Student: What catches my eye on this target is a phenylalanine on an exposed loop, with the binder gathered around it. The target is the tRNA/rRNA methyltransferase SpoU type domain-containing protein from Pyrodictiaceae, and the binder is a nanobody. Here are the two sequences.
Target sequence: MRPKIVVVFYHPKDPANVEDMKRIVEDFGGDLLIIPRKGVLEDHPNAVSFEEAVSRIRSCEKILLETYGFNRLDEIDLECSRCIAIIVGAEDYGVPQTVGEKFSPDVVARIPMAVEGMSYNVVSTVVMALAEIVYKCRST
Starting binder sequence: DVQLVESGGGLVQPGGSLRLSCAASESGSLRYAMAWYRQGPGEQRELVAVIQRSGSTNYADSVKGRFTISRDNAKNMVYLLMSNLRPEDTAVYYCNRNEYGPWGQGTQVTVSS

Modelled complex:
């Protein structure tokens, strides 16, 4: 079973992360959307407005990945027949809570870590989330 | 939009017990983790307890061993059983299905002799 996957990268700072993210998301068969910050990657082929990103993921099960999420990603009951959207934020400030609310996420989740206080880069976070989705949806 | 209604608060003596309830407005709407928060006078809202859909739980250090979060997914209910209550547990208690709100009216718990 292969859910349709969309990754929304909010306010990327580093173009190298965007290129790595694009390759990885496409390797998992998904689509990358970028919401650019002013002056950074505004002309990127995957760049969309905030409103367009929200519209494109409206029907998806929306997972916002943040360290302040009280849901554990490994314990979420995913709807593998739906589109699944993963929302991640800026390398330096993530997805601020006021912005996160505007995505109307179904869940705010964290990746459970063995070492408390560790901070993975955003690309690694998405790889782990994609792997979890593939694992959870393997028998559907 | 799912609405969450807290109830079960009241005035209780130190060492007493209360059970708080959180009712969701739509069947099946508690698909994810649920949390109880509290906000004491002049304080910021703090996370008290979390229950995952699977039933796994986490607690703030200040309430471990005294509070128990539970859920009944069939009834769309989440509960907080508070035992051995202390004056510092005095707060408005809120349940929420996410970190953003909206926040309900909450339910007041007052622990006083």
């Amino acid at each position: 079973m292969r859910p349709k996957i969309v990754v929304v990268f909010y306010h990327p700072k580093d173009p190298a992360n965007v290129e790595d993210m694009k390759r990885i998301v496409e390797d998992f068969g998904g689509d990358l959307l970028i919401i650019p910050r002013k002056g950074v990657l505004e002309d990127h082929p995957n760049a969309v407005s905030f409103e367009e990103a929200v519209s494109r993921i409206r029907s998806c099960e929306k997972i916002l990945l943040e360290t302040y999420g009280f849901n554990r990603l490994d314990e979420i009951d995913l709807e593998c027949s739906r589109c699944i959207a993963i929302i991640v934020g800026a390398e330096d400030y993530g997805v601020p809570q006021t912005v996160g609310e505007k995505f109307s996420p179904d869940v705010v989740a964290r990746i459970p870590m063995a070492v408390e206080g560790m901070s993975y880069n955003v690309v690694s976070t998405v790889v782990m989330a994609l792997a979890e989705i593939v694992y959870k949806c393997r028998s559907t | 939009d799912v609405q969450l209604v807290e109830s079960g608060g009241g005035l209780v003596q130190p060492g007493g017990s209360l059970r708080l309830s959180c009712a969701a407005s739509e069947s099946g709407s508690l698909r994810y983790a649920m949390a109880w928060y509290r906000q004491g006078p002049g304080e910021q809202r703090e996370l008290v307890a979390v229950i995952q859909r699977s039933g796994s739980t986490n607690y703030a250090d200040s309430v471990k061993g005294r509070f128990t979060i539970s859920r009944d997914n069939a009834k769309n209910m989440v509960y907080l059983l508070m035992s051995n209550l202390r004056p510092e547990d005095t707060a408005v208690y809120y349940c929420n299905r996410n970190e953003y709100g909206p926040w309900g009216q909450g339910t007041q718990v007052t622990v006083s002799s």
Counting straight along each chain, that phenylalanine is F70. What holds it in the starting design?

Tutor: Several binder residues share it. A33, A35, Y37, V50 and E99 all pack against F70, and the Q52 side chain hydrogen-bonds to its backbone. Around that greasy centre the target is mostly acidic: R31 of the binder pairs with the target's E61, R53 with D77, and S54 and S56 hydrogen-bond to E75. On the far side, Y100 covers a patch including Y68, Q97, P105 and V108. Bear in mind that the structures and the binding outcomes we discuss are all computer estimates from modelled interfaces; nobody has measured them.

Student: Let me start with E99K. E99 packs on the target's Y68, G69, F70 and V108, and its side chain hydrogen-bonds to the F70 backbone. I'm tempted to drop this mutant from the panel. Would that mean missing a better binder?

Tutor: No, it is predicted to bind about the same, so the starting design remains the current lead. K99 gives up the old contacts but forms a salt bridge with the target's E66, and its backbone hydrogen-bonds to Q97. A plausible reading is that the new charge pairing offsets the lost packing.

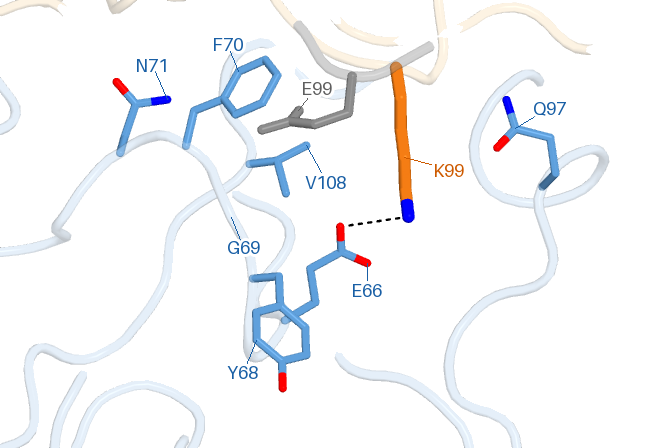
Close-up of E99K, with the old side chain in gray, the new one in orange and target residues including E66, F70, Q97 and V108 in blue. Each close-up shows one of several predicted models, with close polar atoms joined by dashes; some don't hold up in repeat predictions, and the text doesn't count them.

Student: Next, S54N. S54 hydrogen-bonds to the target's E75. Should this mutation be considered gain-of-binding?

Tutor: No, the prediction is that it loses binding, and the current lead stays. N54 still hydrogen-bonds to E75, so the direct contact doesn't explain the drop. Elsewhere, Q52 loses its hydrogen bond to the R72 backbone, and E99 loses its hydrogen bond to the F70 backbone and its packing on G69. Those losses may contribute.

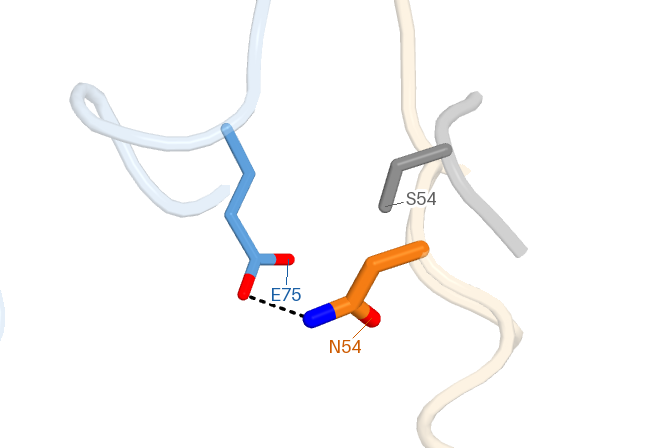
Close-up of S54N beside the target's E75.

Student: What about Y32H? Y32 hydrogen-bonds to the target's E61 and packs on I76, D106 and V107. Does binding get better or worse?

Tutor: Worse, most likely, and by a large margin in the predictions; the current lead is unchanged. H32 keeps the hydrogen bond to E61 and still packs on I76 and V107, with D77 replacing D106. Since those contacts largely survive, the likeliest reason is that histidine, smaller and more polar than tyrosine, suits the greasy I76 and V107 less well.

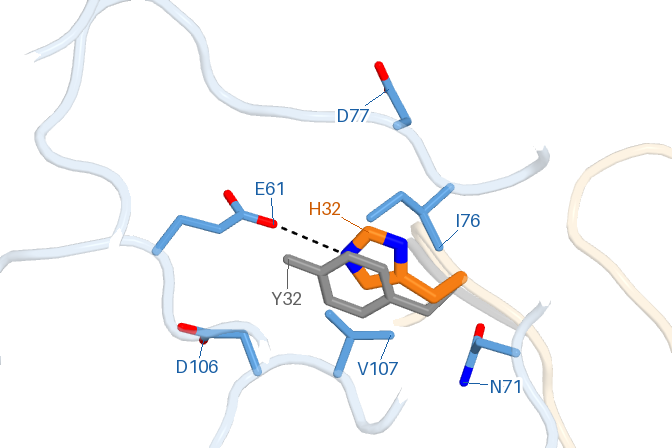
Close-up of Y32H, with the target's E61, I76, D77, D106 and V107 among the residues drawn.

Student: Now R31E. R31 makes a salt bridge with the target's E61, its side chain hydrogen-bonds to the D77 backbone, and it packs on E79. If I drop this mutant, do I miss a better binder?

Tutor: No, drop it; binding is predicted to fall sharply, and the current lead stands. The model can't place this mutant reliably on the target, so there are no new contacts to describe. The probable cause is charge: the mutation puts an acid among the target's E61, D77 and E79, where repulsion is expected.

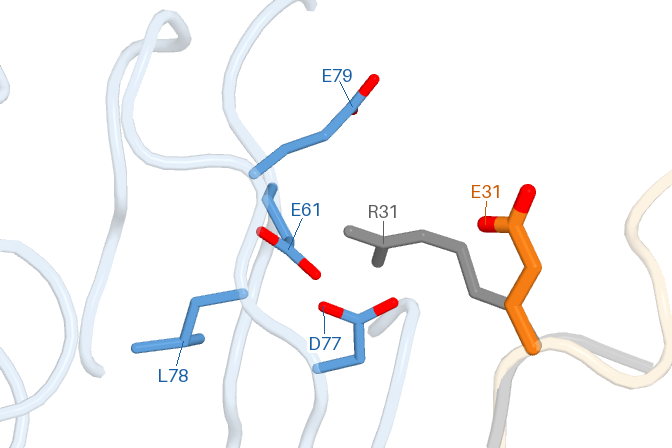
Close-up of R31E, laid onto the earlier design's pose, with the target's E61, D77, L78 and E79.

Student: R97G, then. R97 does little more than graze the target's F70. Is it a gain-of-binding mutation?

Tutor: No, binding is predicted to be neutral, so the current lead doesn't change. G97 makes only slight contact with F70, N71 and D106. Nearby, N98 gains a hydrogen bond to the P105 backbone, while Y100 loses its packing on Y68. The arginine side chain probably wasn't contributing much.

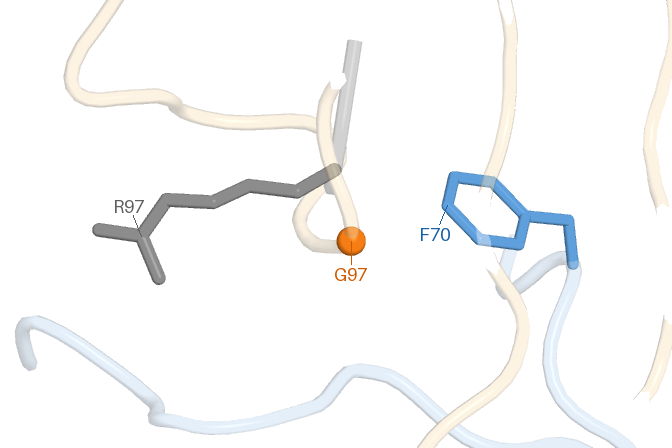
Close-up of R97G near the target's F70.

Student: Back to position 32, with Y32F. This removes the hydroxyl from the tyrosine that hydrogen-bonds to the target's E61 and packs on I76, D106 and V107. Better or worse?

Tutor: Most likely neither: the predictions put it level with the current lead, which is kept. F32 loses the hydrogen bond to E61 but still packs on I76 and V107. Set beside Y32H, this suggests that a nonpolar aromatic ring matters more here than the hydroxyl.

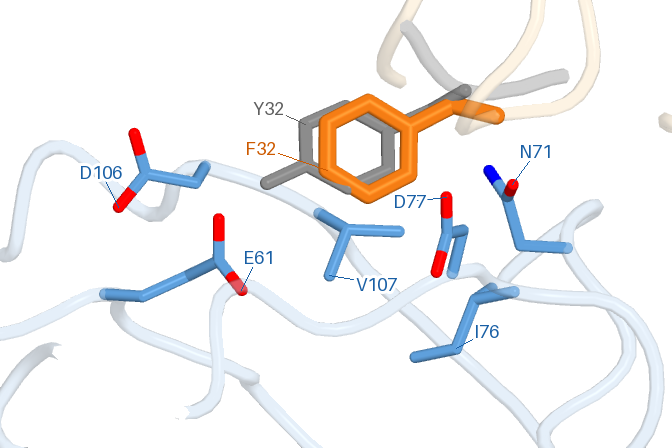
Close-up of Y32F, with the target's E61, I76, D106 and V107 among the residues drawn.

Student: I'm also tempted to drop S54Y, which replaces the serine that hydrogen-bonds to the target's E75. Would I be missing a better binder?

Tutor: No, it is expected to bind about as well as the current lead, which stays in place. Y54 packs on E75 and D77 and hydrogen-bonds to D77 instead. The new contacts may simply compensate for the lost hydrogen bond. With S54N predicted worse, size alone doesn't decide what works at this position.

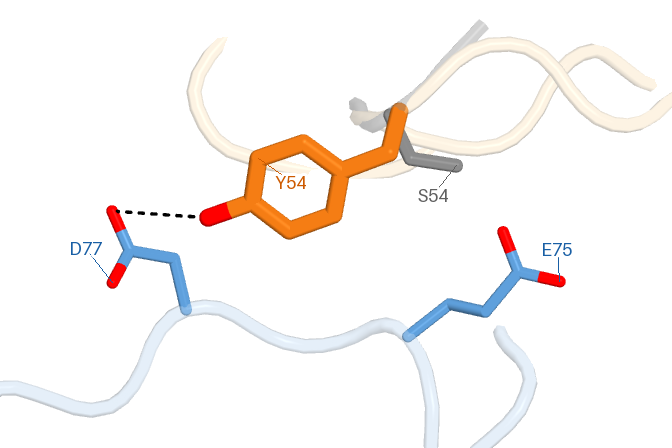
Close-up of S54Y, with the target's E75 and D77.

Student: Should A33I count as gain-of-binding? A33 packs on the target's F70 and N71, and its backbone hydrogen-bonds to N71.

Tutor: No, it is predicted to lose binding, and the current lead stays. The whole binder shifts in the model. I33 packs on I76 and V107 instead, R31 loses its contacts with E61 and the D77 backbone, and A35 no longer reaches F70. R53 does gain a salt bridge with E79. Isoleucine is probably too bulky for this spot.

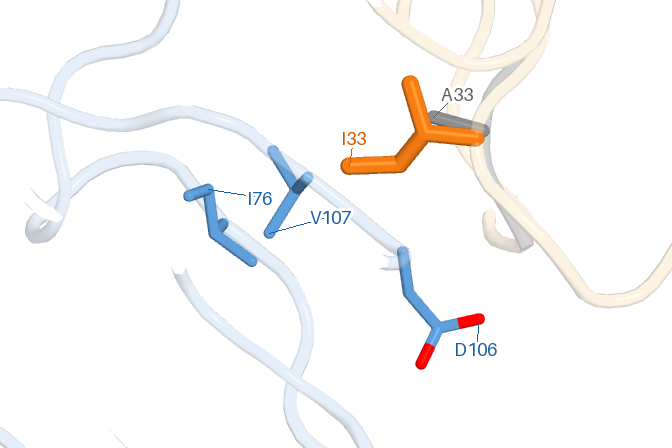
Close-up of A33I, with the old binder laid onto the new pose and the target's I76, D106 and V107.

Student: And A35H? A35 packs on the target's F70. Can you tell me whether that makes binding better or worse?

Tutor: Worse, most likely, and the predicted drop is large. The current lead is retained. The model finds no dependable placement for this mutant, so its contacts can't be read. Histidine is larger and more polar than alanine, which probably makes it a poor neighbour for F70.

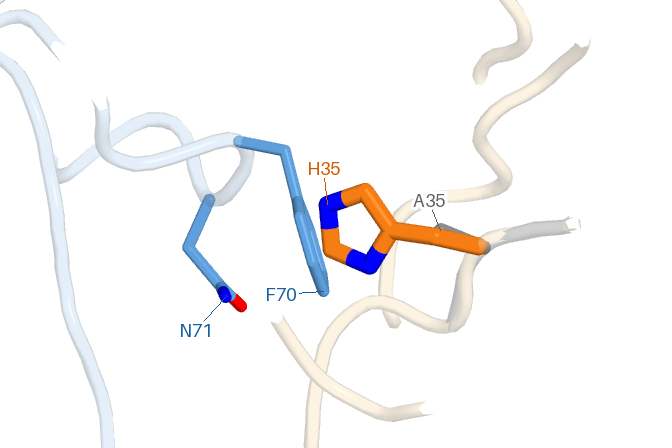
Close-up of A35H, laid onto the earlier design's pose, with the target's F70 and N71.

Student: Here is a triple mutant: Y32F, E99F and Y100D. Y32 touches the target's E61, I76, D106 and V107. E99 packs on Y68, G69, F70 and V108 and hydrogen-bonds to the F70 backbone. Y100 hydrogen-bonds to Y68 and packs on Y68, Q97, G100, E101, P105 and V108. Can I leave it out without losing a better binder?

Tutor: Yes, leave it out; it is predicted to bind far worse, and the current lead holds. There is no trustworthy pose to inspect. Y32F alone was neutral, so suspicion falls on the other two mutations or on the combination, but nothing separates them. One possible factor is that D100 would put a negative charge near the target's E101.

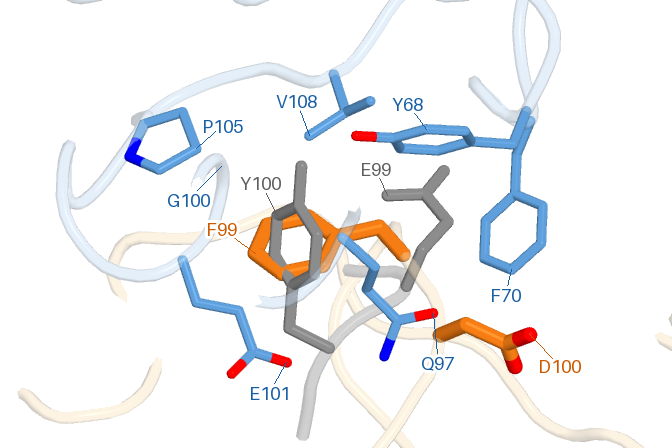
Close-up of E99F and Y100D, with target residues including Y68, F70, E101 and P105.

Student: Let me return to R31, which pairs with the target's E61, hydrogen-bonds to the D77 backbone and packs on E79. Is R31I a gain-of-binding mutation?

Tutor: No, it is predicted to lose a great deal of binding, and the current lead remains. I31 keeps only the packing on E79. R97 picks up a salt bridge with D106, but that evidently doesn't compensate in the predictions. Losing the positive charge is the likely reason, which agrees with the R31E result.

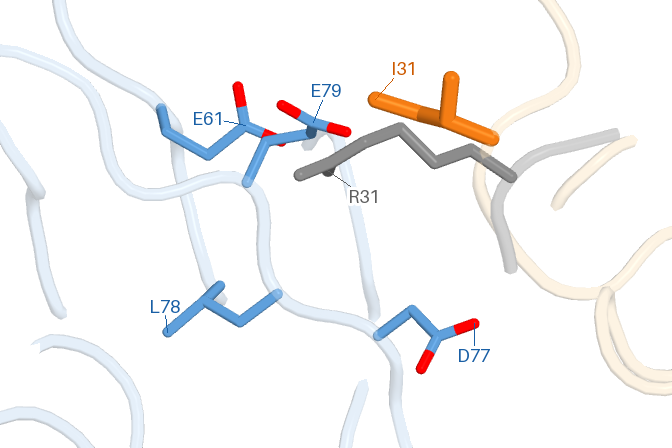
Close-up of R31I, with the target's E61, D77, L78 and E79.

Student: R97Y puts an aromatic residue where R97 only brushes the target's F70. Better or worse?

Tutor: Better, most likely. R97Y is predicted to improve binding and becomes the current lead, so Y97 is carried forward. The contacts don't explain why: Y97 touches F70, N71 and D106 only lightly. The S54 backbone gains a hydrogen bond to E75, and N98 gains one to the P105 backbone, but both also appeared in the neutral R97G.

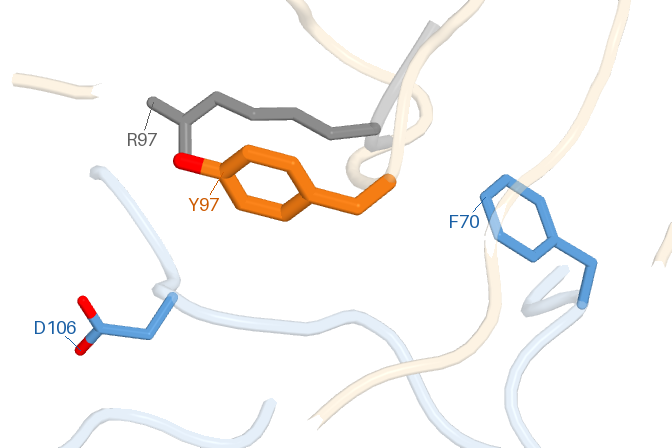
Close-up of R97Y, with the target's F70 and D106.

Student: On top of Y97, consider A33G. A33 packs on the target's F70 and N71, with a backbone hydrogen bond to N71. I'm tempted to drop it. Would I miss a better binder?

Tutor: Yes, keep it; it is predicted to bind better. The current lead now carries Y97 and G33. G33 gives up the packing but keeps the backbone hydrogen bond to N71. With A33I predicted worse, the likely lesson is that this tight position favours minimal bulk.

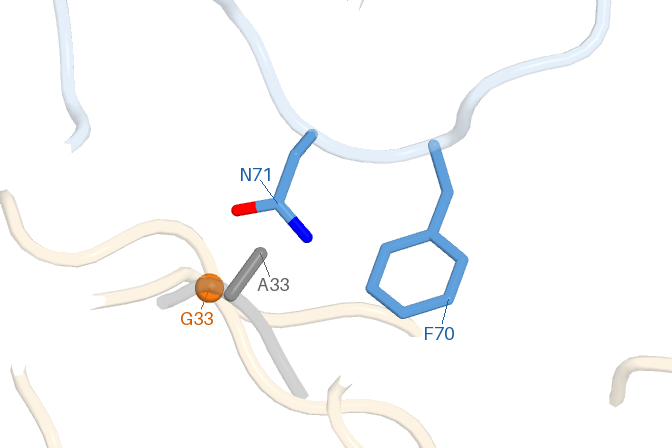
Close-up of A33G, with the target's F70 and N71.

Student: Another triple: R31G, Y32S and Y100H. In the current lead, R31 hydrogen-bonds to the backbone of the target's D77 and L78 and packs on D77 and E79. Y32 hydrogen-bonds to E61 and packs on I76, D106 and V107. Y100 hydrogen-bonds to Y68 and packs on L64, Q97, G100, E101, P105 and V108. Is this gain-of-binding?

Tutor: No, the predicted loss is large, and the current lead is untouched. The model gives no reliable pose. The three mutations can't be separated, though removing the arginine fits the losses predicted for R31E and R31I.

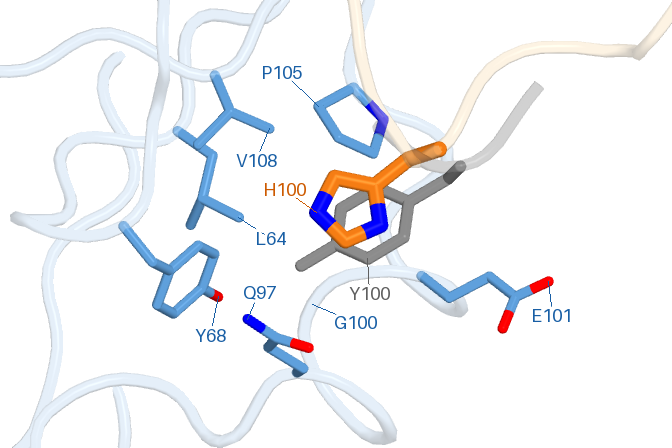
Close-up of Y100H, laid onto the earlier design's pose, with target residues including Y68, Q97, E101 and P105.

Student: Now G28T, E99P and Y100I together. G28 has no steady contact with the target. E99 packs on F70 and V108 and hydrogen-bonds to the F70 backbone, while Y100 makes the contacts I just listed. Does binding get better or worse?

Tutor: Better, most likely, and all three mutations join the current lead. T28 still has no steady contact. P99 packs on the target's Y68, F70 and V108. I100 loses the hydrogen bond to Y68 but packs on Y68, Q97, G100, E101, P105 and V108. Nonpolar side chains probably suit this patch, though the gain can't be assigned to any one mutation.

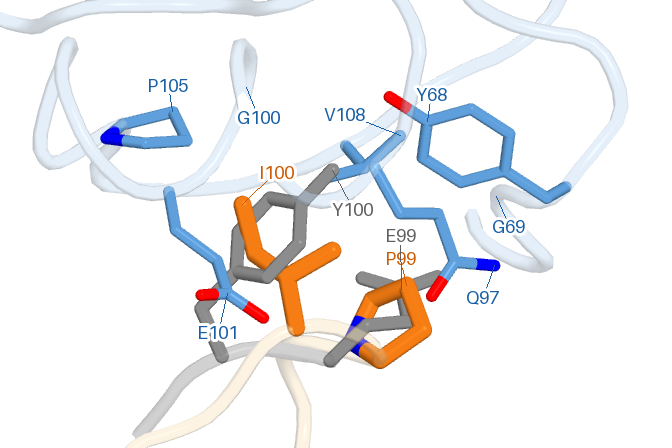
Close-up of Y100I and E99P, with target residues including Y68, G69, Q97, P105 and V108.

Student: So which design comes out on top, and what should I remember about this target?

Tutor: The best design is that last lead, carrying G28T, A33G, R97Y, E99P and Y100I. It is predicted to bind far better than the starting design, with a confidently modelled interface.
Final binder sequence: DVQLVESGGGLVQPGGSLRLSCAASESTSLRYGMAWYRQGPGEQRELVAVIQRSGSTNYADSVKGRFTISRDNAKNMVYLLMSNLRPEDTAVYYCNYNPIGPWGQGTQVTVSS

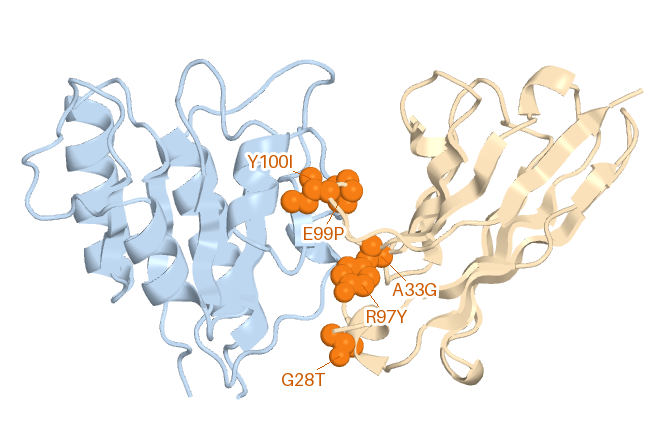
The whole final complex, with the target in pale blue, the binder in pale orange and the side chains that differ from the start as orange spheres.

Student: And what does the target want from a binder?

Tutor: The predictions favor a greasy centre with a positive edge. At the edge, keep R31 facing the target's acidic E61, D77 and E79; both single replacements, acidic and nonpolar, were predicted far worse. R53 also pairs with D77, though it was never varied. At position 32, use tyrosine or phenylalanine against I76 and V107, and avoid histidine.

Around F70, keep things small: glycine at 33, where isoleucine looked harmful, and alanine at 35, where histidine did. Y37 and V50 also pack on F70, and Q52 hydrogen-bonds to its backbone, but these three are untested.

At position 54, serine and tyrosine look equivalent and asparagine worse, so I wouldn't draw a simple rule. At 97, tyrosine is favoured for reasons the contacts don't show. At 99 and 100, proline and isoleucine did well together against Y68, P105 and V108, but neither was tested alone. Be wary of aspartate or histidine at 100: each appeared only in a triple mutant that was predicted to fail, so the doubt remains.